Engineer: The target is a bacterial type II secretion system protein GspC N-terminal domain-containing protein.

Target sequence: MSNHKIFALNKRGWILIYIAFTLFAYVSISYGAGRLMAWPKKDGTTQAIDASLKSYEIRKGKIFIAREILPRRSGVEERQVGPRPSKGENISLNLFPDVTHEVKINSVKNYADGSMVISGKLKDHKNSTVVMTMGKEGFLMTVQDMNRGMLYRVRGNSIDGSGSVTEIDMRKMPPVIR

Starting minibinder: DDFFKTFPNFKSLLEYMDWKYKWQLKELMEEFGIDDDGDNDPSLVRFLQRFLIANYEQMYYNFYLDDDD

Modelled complex:
């Protein structure tokens, strides 16, 4: 009966398709995006605020930093906190709705005072540096893309991960005066 | 787009990047309220020093150790 054969082929075909889809998704995750570690706050991206943008600043926005990067609170276990980023891991930084950086972590340093420094580079951009410093003082991150002459500076609160990002045209930065 | 190829050697790149990071450091010190010759919170100074050191270390790694594989 053709319906019976179609059912059997469809089940085996669906299993193979499911396996291929999961393998494709796995491979895509392995090649593509790392864990999302920064994202824009909805309606937080702002065009130039007249008096607050310097000539080399393109735009500012509001962002969140993932809790996995923030300092862990002593004696309190966070329900939704995953593992901290590690050396060799790929992470994703969505700094503006139209700007996402894929970062390969080269170094993670943990200090006795509970602070952490993460450094790496952009996966697909030569001559780039990414540095994140986190502690009770807050967080500070830069993404420096020398190929495009772009600098992203992120500052924020280490308690809840809220912060701001500034997109900077490095070519317009003033020279050092001696 | 060949920014690093503009510099004939690592020393000239370091001098340029030191200029850029000194400018960034000045901005950051103003934002954090740090005085060059004032009495500053030691933990905040250390926080910024760690940030700057990591930038130089990553730049060194990119120039000498990373082969773009």
């Amino acid at each position: 009966m053709s319906n019976h054969k179609i059912f059997a082929l469809n089940k085996r075909g669906w299993i193979l398709i499911y396996i291929a889809f999961t393998l494709f998704a796995y491979v895509s995750i392995s090649y593509g995006a790392g864990r999302l570690m920064a994202w824009p706050k909805k309606d937080g991206t702002t065009q130039a605020i007249d008096a607050s943008l310097k000539s080399y600043e393109i735009r500012k926005g509001k962002i969140f930093i993932a809790r996995e990067i923030l300092p862990r609170r002593s004696g309190v276990e966070e329900r939704q906190v995953g593992p901290r980023p590690s050396k060799g891991e790929n992470i994703s930084l969505n700094l503006f709705p139209d700007v996402t950086h894929e970062v390969k972590i080269n170094s993670v340093k943990n200090y006795a005072d509970g602070s952490m420094v993460i450094s790496g580079k952009l996966k697909d951009h030569k001559n780039s540096t990414v540095v994140m410093t986190m502690g009770k003082e807050g967080f500070l991150m830069t993404v420096q893309d020398m190929n495009r002459g772009m600098l992203y500076r992120v500052r924020g609160n280490s308690i809840d991960g809220s912060g701001s990002v500034t997109e900077i045209d490095m070519r317009k930065m003033p020279p050092v005066i001696r | 787009d060949d920014f690093f190829k503009t510099f004939p050697n690592f020393k000239s790149l370091l001098e340029y990047m030191d200029w850029k990071y000194k400018w960034q450091l000045k901005e950051l010190m103003e934002e954090f309220g740090i005085d060059d010759d004032g009495d500053n919170d030691p933990s905040l100074v250390r926080f910024l020093q760690r940030f700057l050191i990591a930038n130089y270390e990553q730049m060194y790694y990119n120039f000498y150790l990373d082969d773009d594989d």

Analyst: All structures and outcomes here are computed, not measured.

Engineer: Binder Arg50 touches target Tyr111, salt-bridges Asp113 and hydrogen-bonds Ser115; binder Asn62 bonds to target Ser128's backbone. Any binding benefit from R50W/N62W?

Analyst: None. It's a large predicted liability, and no reliable pose emerges. Losing arginine's charge pairing may matter, but either bulky tryptophan could be responsible.

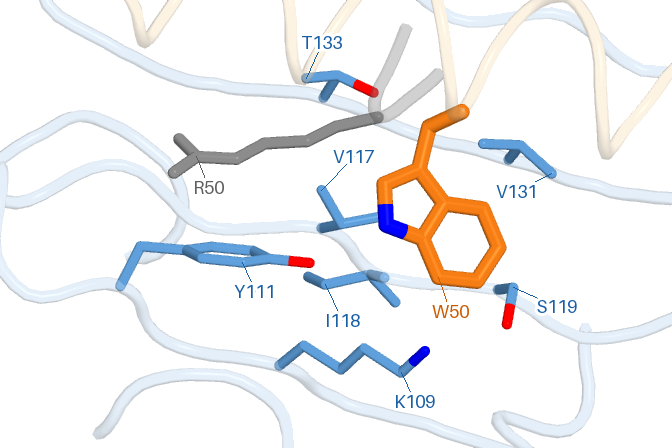
R50W overlaid on the parent's pose near target Tyr111 and Val117, with the old side chain gray, the new orange and target residues blue. Only one of the repeated predictions is pictured each time, with dashes for its possible hydrogen bonds; a bond that most other predictions lack is treated as absent in the text.

Engineer: Binder Phe3 has no steady contact, and Ala54 touches target Val131. Would F3Y/A54K be a stronger or weaker candidate?

Analyst: Neither; it seems equivalent in the predictions. Lys54 additionally reaches target Val117 and Ser119, but binder Glu57 and Gln58 lose polar contacts, perhaps cancelling the gain.

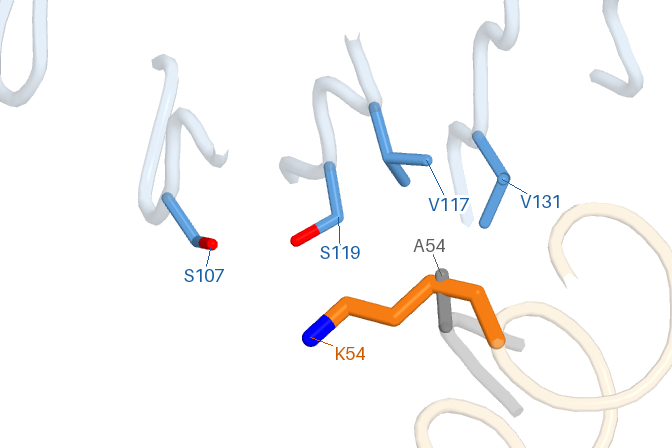
A54K beside target Val117, Ser119 and Val131.

Engineer: I'm deciding whether to order F4H/W23Y/N62L. Binder Phe4 lacks steady contacts, Trp23 touches target Tyr56 and Met173, and Asn62 has its backbone bond. Better or worse than the parent?

Analyst: Neither, predicted binding is about the same. In a shifted pose, His4 grazes target Lys109, Tyr23 meets target Pro174 and Val176, and Leu62 meets target Asn127, Thr129 and Met146.

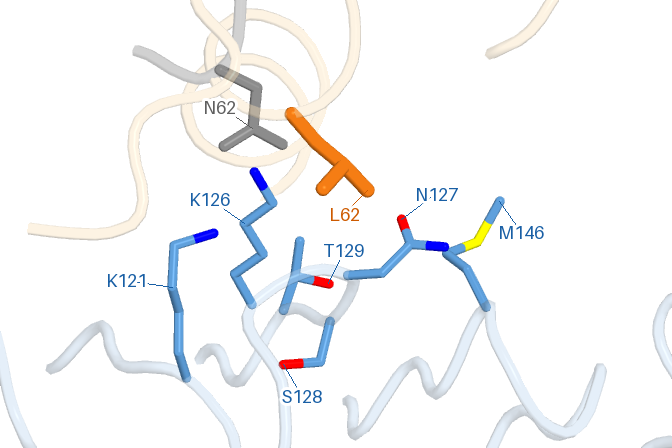
N62L near target Asn127, Thr129 and Met146, with the parent overlaid on the new pose.

Engineer: Binder Thr6 has no steady partner, while Phe51, on helix 3, lies against target strand residues Val131, Thr133, Leu140, Met141 and Thr142. Is T6V/F51H deleterious?

Analyst: No; it is predicted to be advantageous and becomes the parent. His51 keeps that packing and hydrogen-bonds both threonines, so a polar ring plausibly suits this partly polar patch. Val6 makes no steady contact, though neither substitution is tested alone.

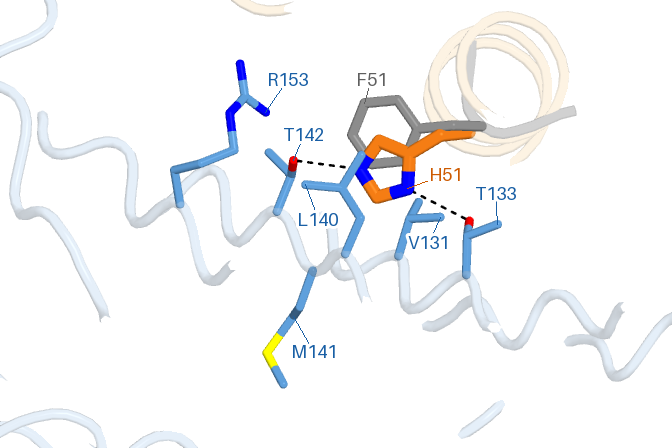
F51H among target Val131, Thr133, Leu140 and Thr142.

Engineer: Binder Phe32 touches target Arg155, and Gln58 hydrogen-bonds target Asn106, Ser119 and Gly120. If we introduce F32D/Q58T, should we expect improvement?

Analyst: No, expect no meaningful change. Asp32 salt-bridges target Arg155, while the shorter Thr58 packs without glutamine's hydrogen bonds, possibly an even trade.

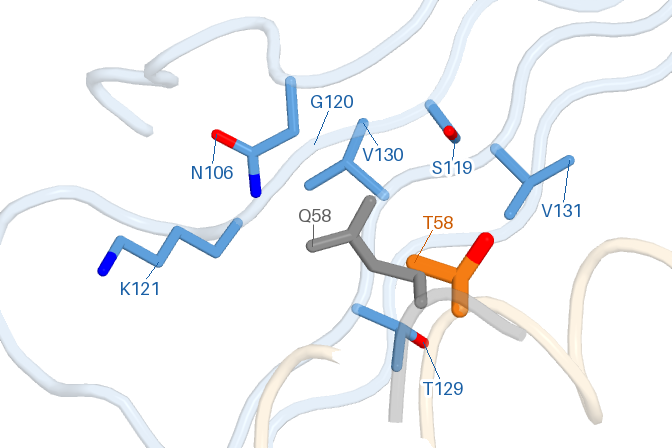
Q58T beside target Ser119, Thr129 and Val131.

Engineer: Binder Phe3 now touches target Gly149 and Arg171, and Phe47 covers target Thr133, Met134, Glu137, Gly138 and Leu140. Any benefit from F3D/F47D?

Analyst: No predicted benefit, no harm. The pose shifts, Asp3 grazes target Tyr111, and Asp47 touches target Thr133 and hydrogen-bonds Ser115. A new bridge from binder Glu31 to target Arg153 may help offset the lost packing.

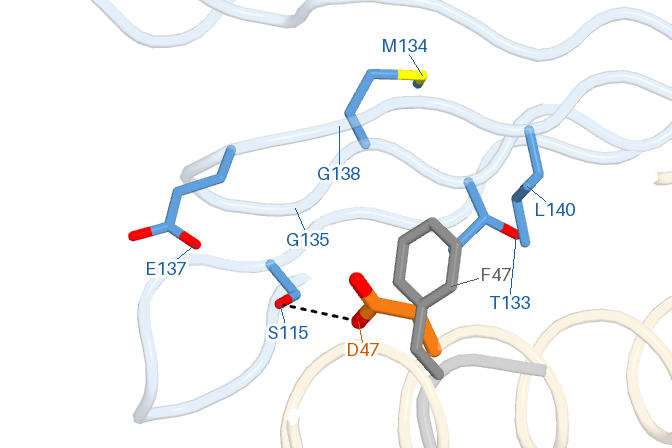
F47D near target Ser115, Thr133 and Leu140.

Engineer: Binder Lys5 lacks steady contacts, Tyr16 grazes target Met146 and Met170, and Met59 grazes target Thr129. Is K5E/Y16F/M59L a stronger or weaker candidate?

Analyst: Neither; it is modelled as equivalent. Leu59 settles against target Thr129 and Met146, while Glu5 and Phe16 hold no steady contact.

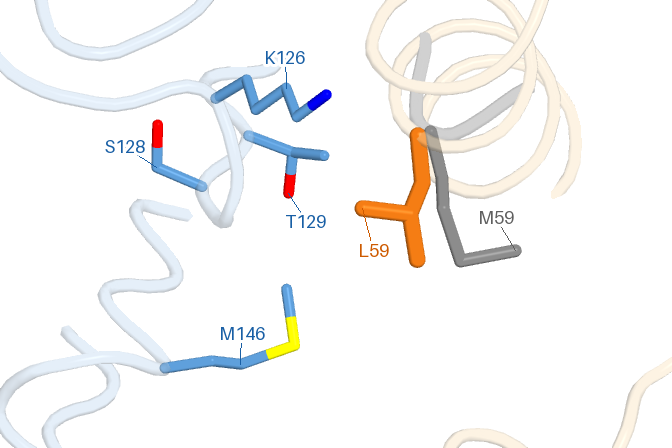
M59L beside target Thr129 and Met146.

Engineer: I'm considering ordering H51M/M59T. Binder His51 bonds to the two target threonines, and Met59 brushes target Thr129. Better or worse?

Analyst: Worse; predicted binding drops sharply, leaving no dependable pose. Methionine cannot reproduce histidine's hydrogen bonds or flat ring, a likely cause, although Thr59 may contribute.

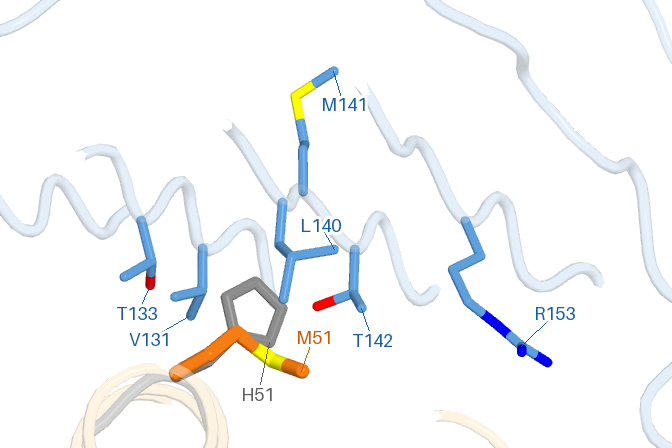
H51M among target Thr133, Leu140 and Thr142.

Engineer: Binder Phe3 rests on target Gly149 and Arg171, and Tyr21 just reaches target Gln144. Is F3L/Y21V deleterious?

Analyst: No, it is predicted to be neutral. Neither new residue keeps a steady contact, suggesting both rings are dispensable here.

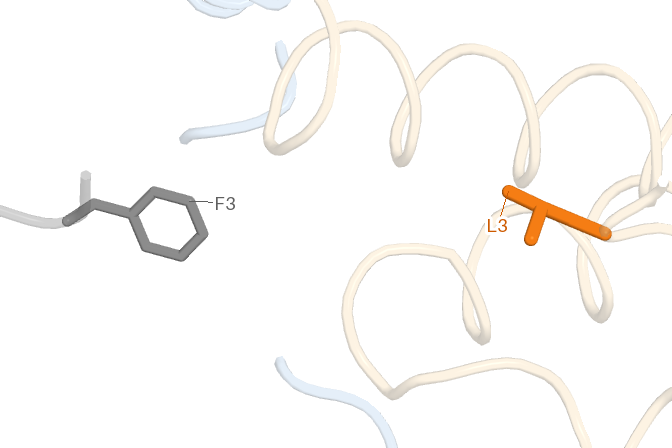
F3L with the parent overlaid on the new pose and no target residue close enough to draw.

Engineer: Binder Phe47 covers the patch around target Thr133, and Arg50 pairs with target Asp113. Should we expect improvement from F47V/R50Q?

Analyst: No, expect a large decline. The pose shifts, Val47 keeps only target Thr133 and Leu140, and Gln50 makes just glancing contacts. Since position 47 tolerates aspartate, losing arginine's salt bridge and hydrogen bond is the likelier cause.

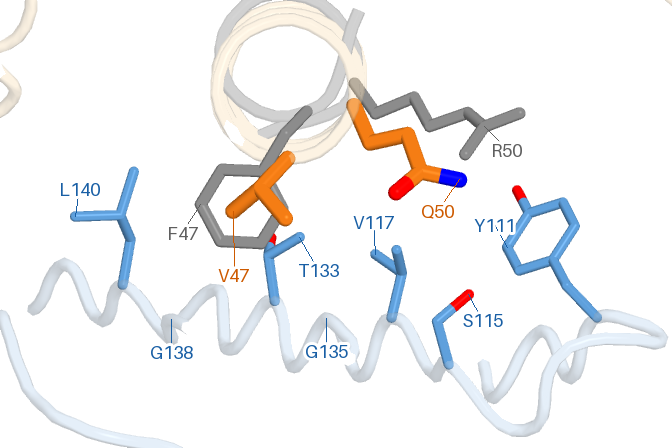
F47V/R50Q near target Tyr111, Ser115, Thr133 and Leu140.

Engineer: Binder Leu48 lightly touches target Leu140, and Phe3 still meets target Gly149 and Arg171. Any benefit from F3T/L48R?

Analyst: None. It's a predicted liability. The pose moves, and neither new residue holds a contact. Other replacements of Phe3 are tolerated, so a charge at position 48 may be disturbing helix packing.

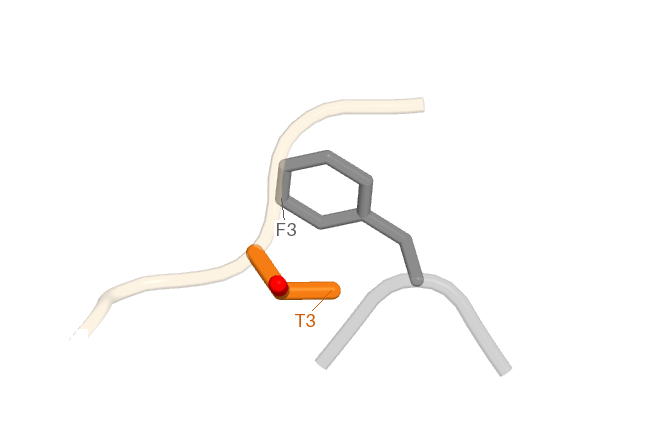
F3T with the parent overlaid on the new pose and no target residue within drawing range.

Engineer: On binder helix 2, Lys20 bonds to target Met170's backbone and touches Met173, while Phe32 leans on target Arg155. Would K20M/F32Y be stronger or weaker?

Analyst: Much stronger, the predictions suggest, and it becomes the parent. Met20 packs against target Gln144 and Leu151, and Tyr32 adds a hydrogen bond to target Arg155 while retaining the packing. Binder Val6 and Phe7 gain contacts too. Both the nonpolar chain and the added hydroxyl may help; their shares are unresolved.

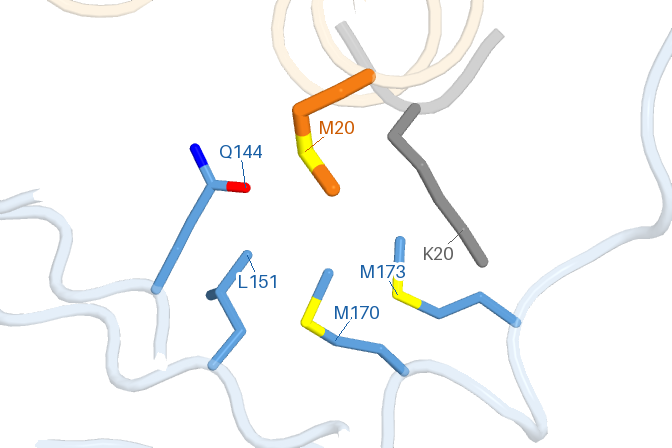
K20M among target Gln144, Leu151, Met170 and Met173.

Engineer: I might order H51I/D69Y. Binder His51 hydrogen-bonds target Thr133 and Thr142, and Asp69 skims target Lys126. Better or worse than the parent?

Analyst: Worse; computed binding drops steeply. Ile51 retains some packing but loses both threonines, while Tyr69 meets target Lys121, His125 and Lys126. This again suggests that hydrophobicity alone is insufficient at position 51.

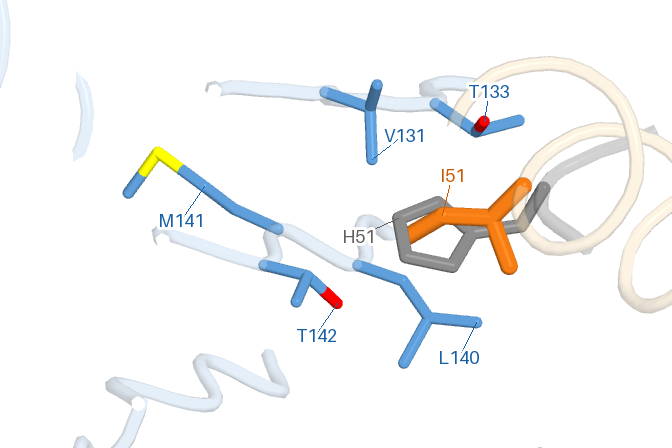
H51I among target Val131, Thr133 and Thr142.

Engineer: Binder Gln24 bonds to target Arg153, Tyr32 to target Arg155, and Arg50 to target Asp113 and Ser115. Is Q24H/Y32D/R50A deleterious?

Analyst: Yes, severely so in the predictions. His24 touches target Leu151, Asp32 salt-bridges target Arg155, and Ala50 has no steady partner. Removing Arg50 is again a suspect, though the other two also give up hydrogen bonds.

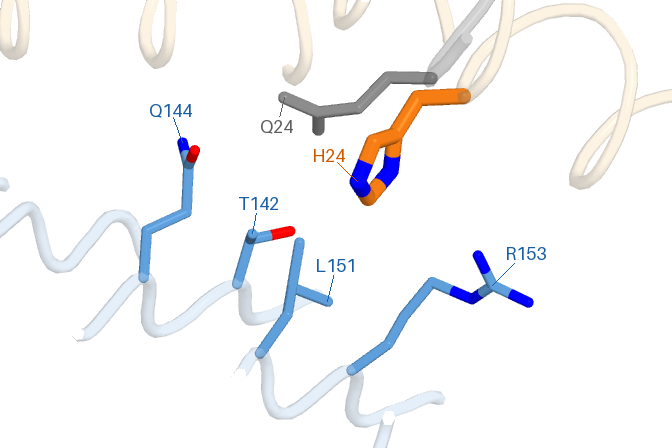
Q24H near target Leu151 and Arg153.

Engineer: Binder Asn9 grazes target Val176, Asn62 bonds to target Ser128's backbone, and Asp69 grazes target Lys126. Should we expect N9E/N62V/D69N to improve the binder?

Analyst: Yes, improvement is expected, and this becomes the parent. Val62 packs against target Asn127 and Thr129, Asn69 hydrogen-bonds that asparagine's side chain and backbone, and Glu9 lacks steady contacts. Binder Gln58 also regains two hydrogen bonds. The earlier Leu62 variant packs similarly without benefit, so the added bonds may matter more.

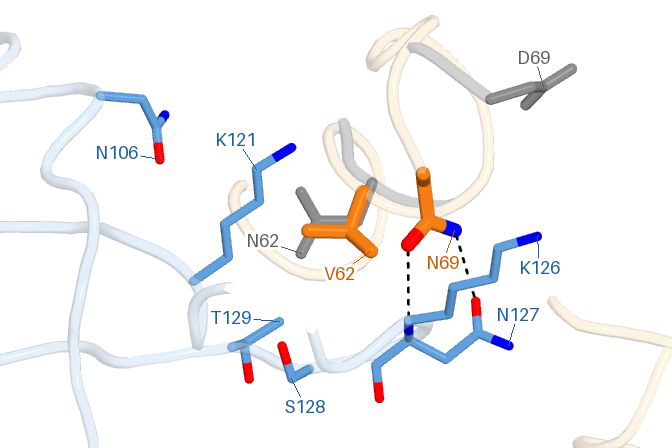
N62V/D69N around target Lys126, Asn127, Ser128 and Thr129.

Engineer: Binder Met20 touches target Gln144 and Leu151, Glu31 salt-bridges target Arg155, and Leu44 touches target Glu137. Any benefit from M20F/E31D/L44W?

Analyst: No benefit or harm is predicted. Phe20 adds target Thr142 and Met170, Asp31 moves the bridge to target Arg153, and Trp44 keeps the same partner. Extra bulk apparently fits without helping.

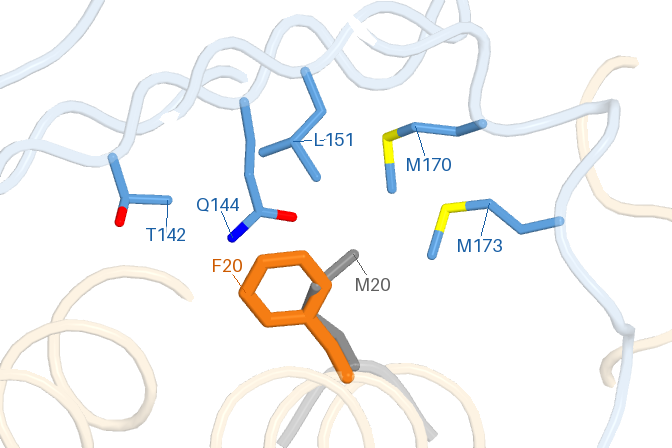
M20F among target Thr142, Gln144, Leu151 and Met170.

Engineer: Binder Glu31 pairs with target Arg155, and Asp66 with target Lys121. Is E31R/D66S stronger or weaker?

Analyst: Neither; it is modelled as equivalent. Ser66 hydrogen-bonds target Lys121, and binder Asp68 takes over that salt bridge. Arg31 sits near target Lys60 and Arg155, and the contacts don't explain why these like charges are tolerated.

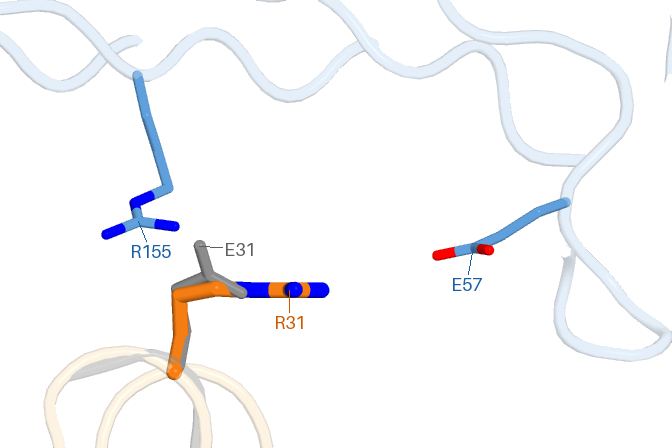
E31R near target Glu57 and Arg155.

Engineer: Which design is best overall?

Analyst: The one carrying T6V/N9E/K20M/F32Y/F51H/N62V/D69N, predicted to bind far better than the start, with a confidently modelled interface: DDFFKVFPEFKSLLEYMDWMYKWQLKELMEEYGIDDDGDNDPSLVRFLQRHLIANYEQMYYVFYLDDDN

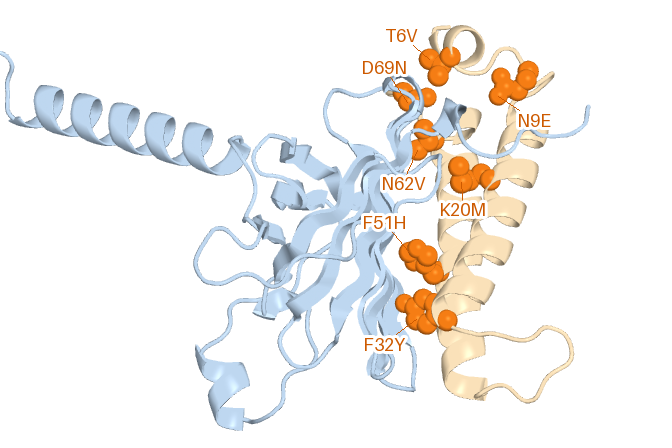
The final complex, with the target pale blue, the binder pale orange and substituted side chains as orange spheres.

Engineer: What does this target want from a binder?

Analyst: The predictions favor a helix laid across the target's strands, with arginine at binder position 50 pairing with target Asp113, and histidine at 51 bonding to target Thr133 and Thr142. On helix 2, they favor methionine or phenylalanine at 20 against target Leu151, and tyrosine at 32 against target Arg155. Near target Asn127, they favor valine at 62 together with asparagine at 69.

Avoid replacing Arg50, putting an aliphatic side chain at 51 or, more tentatively, placing arginine at 48. Binder positions 3, 31 and 47 appear more forgiving. Because the substitutions all come in groups, each of these preferences remains an inference.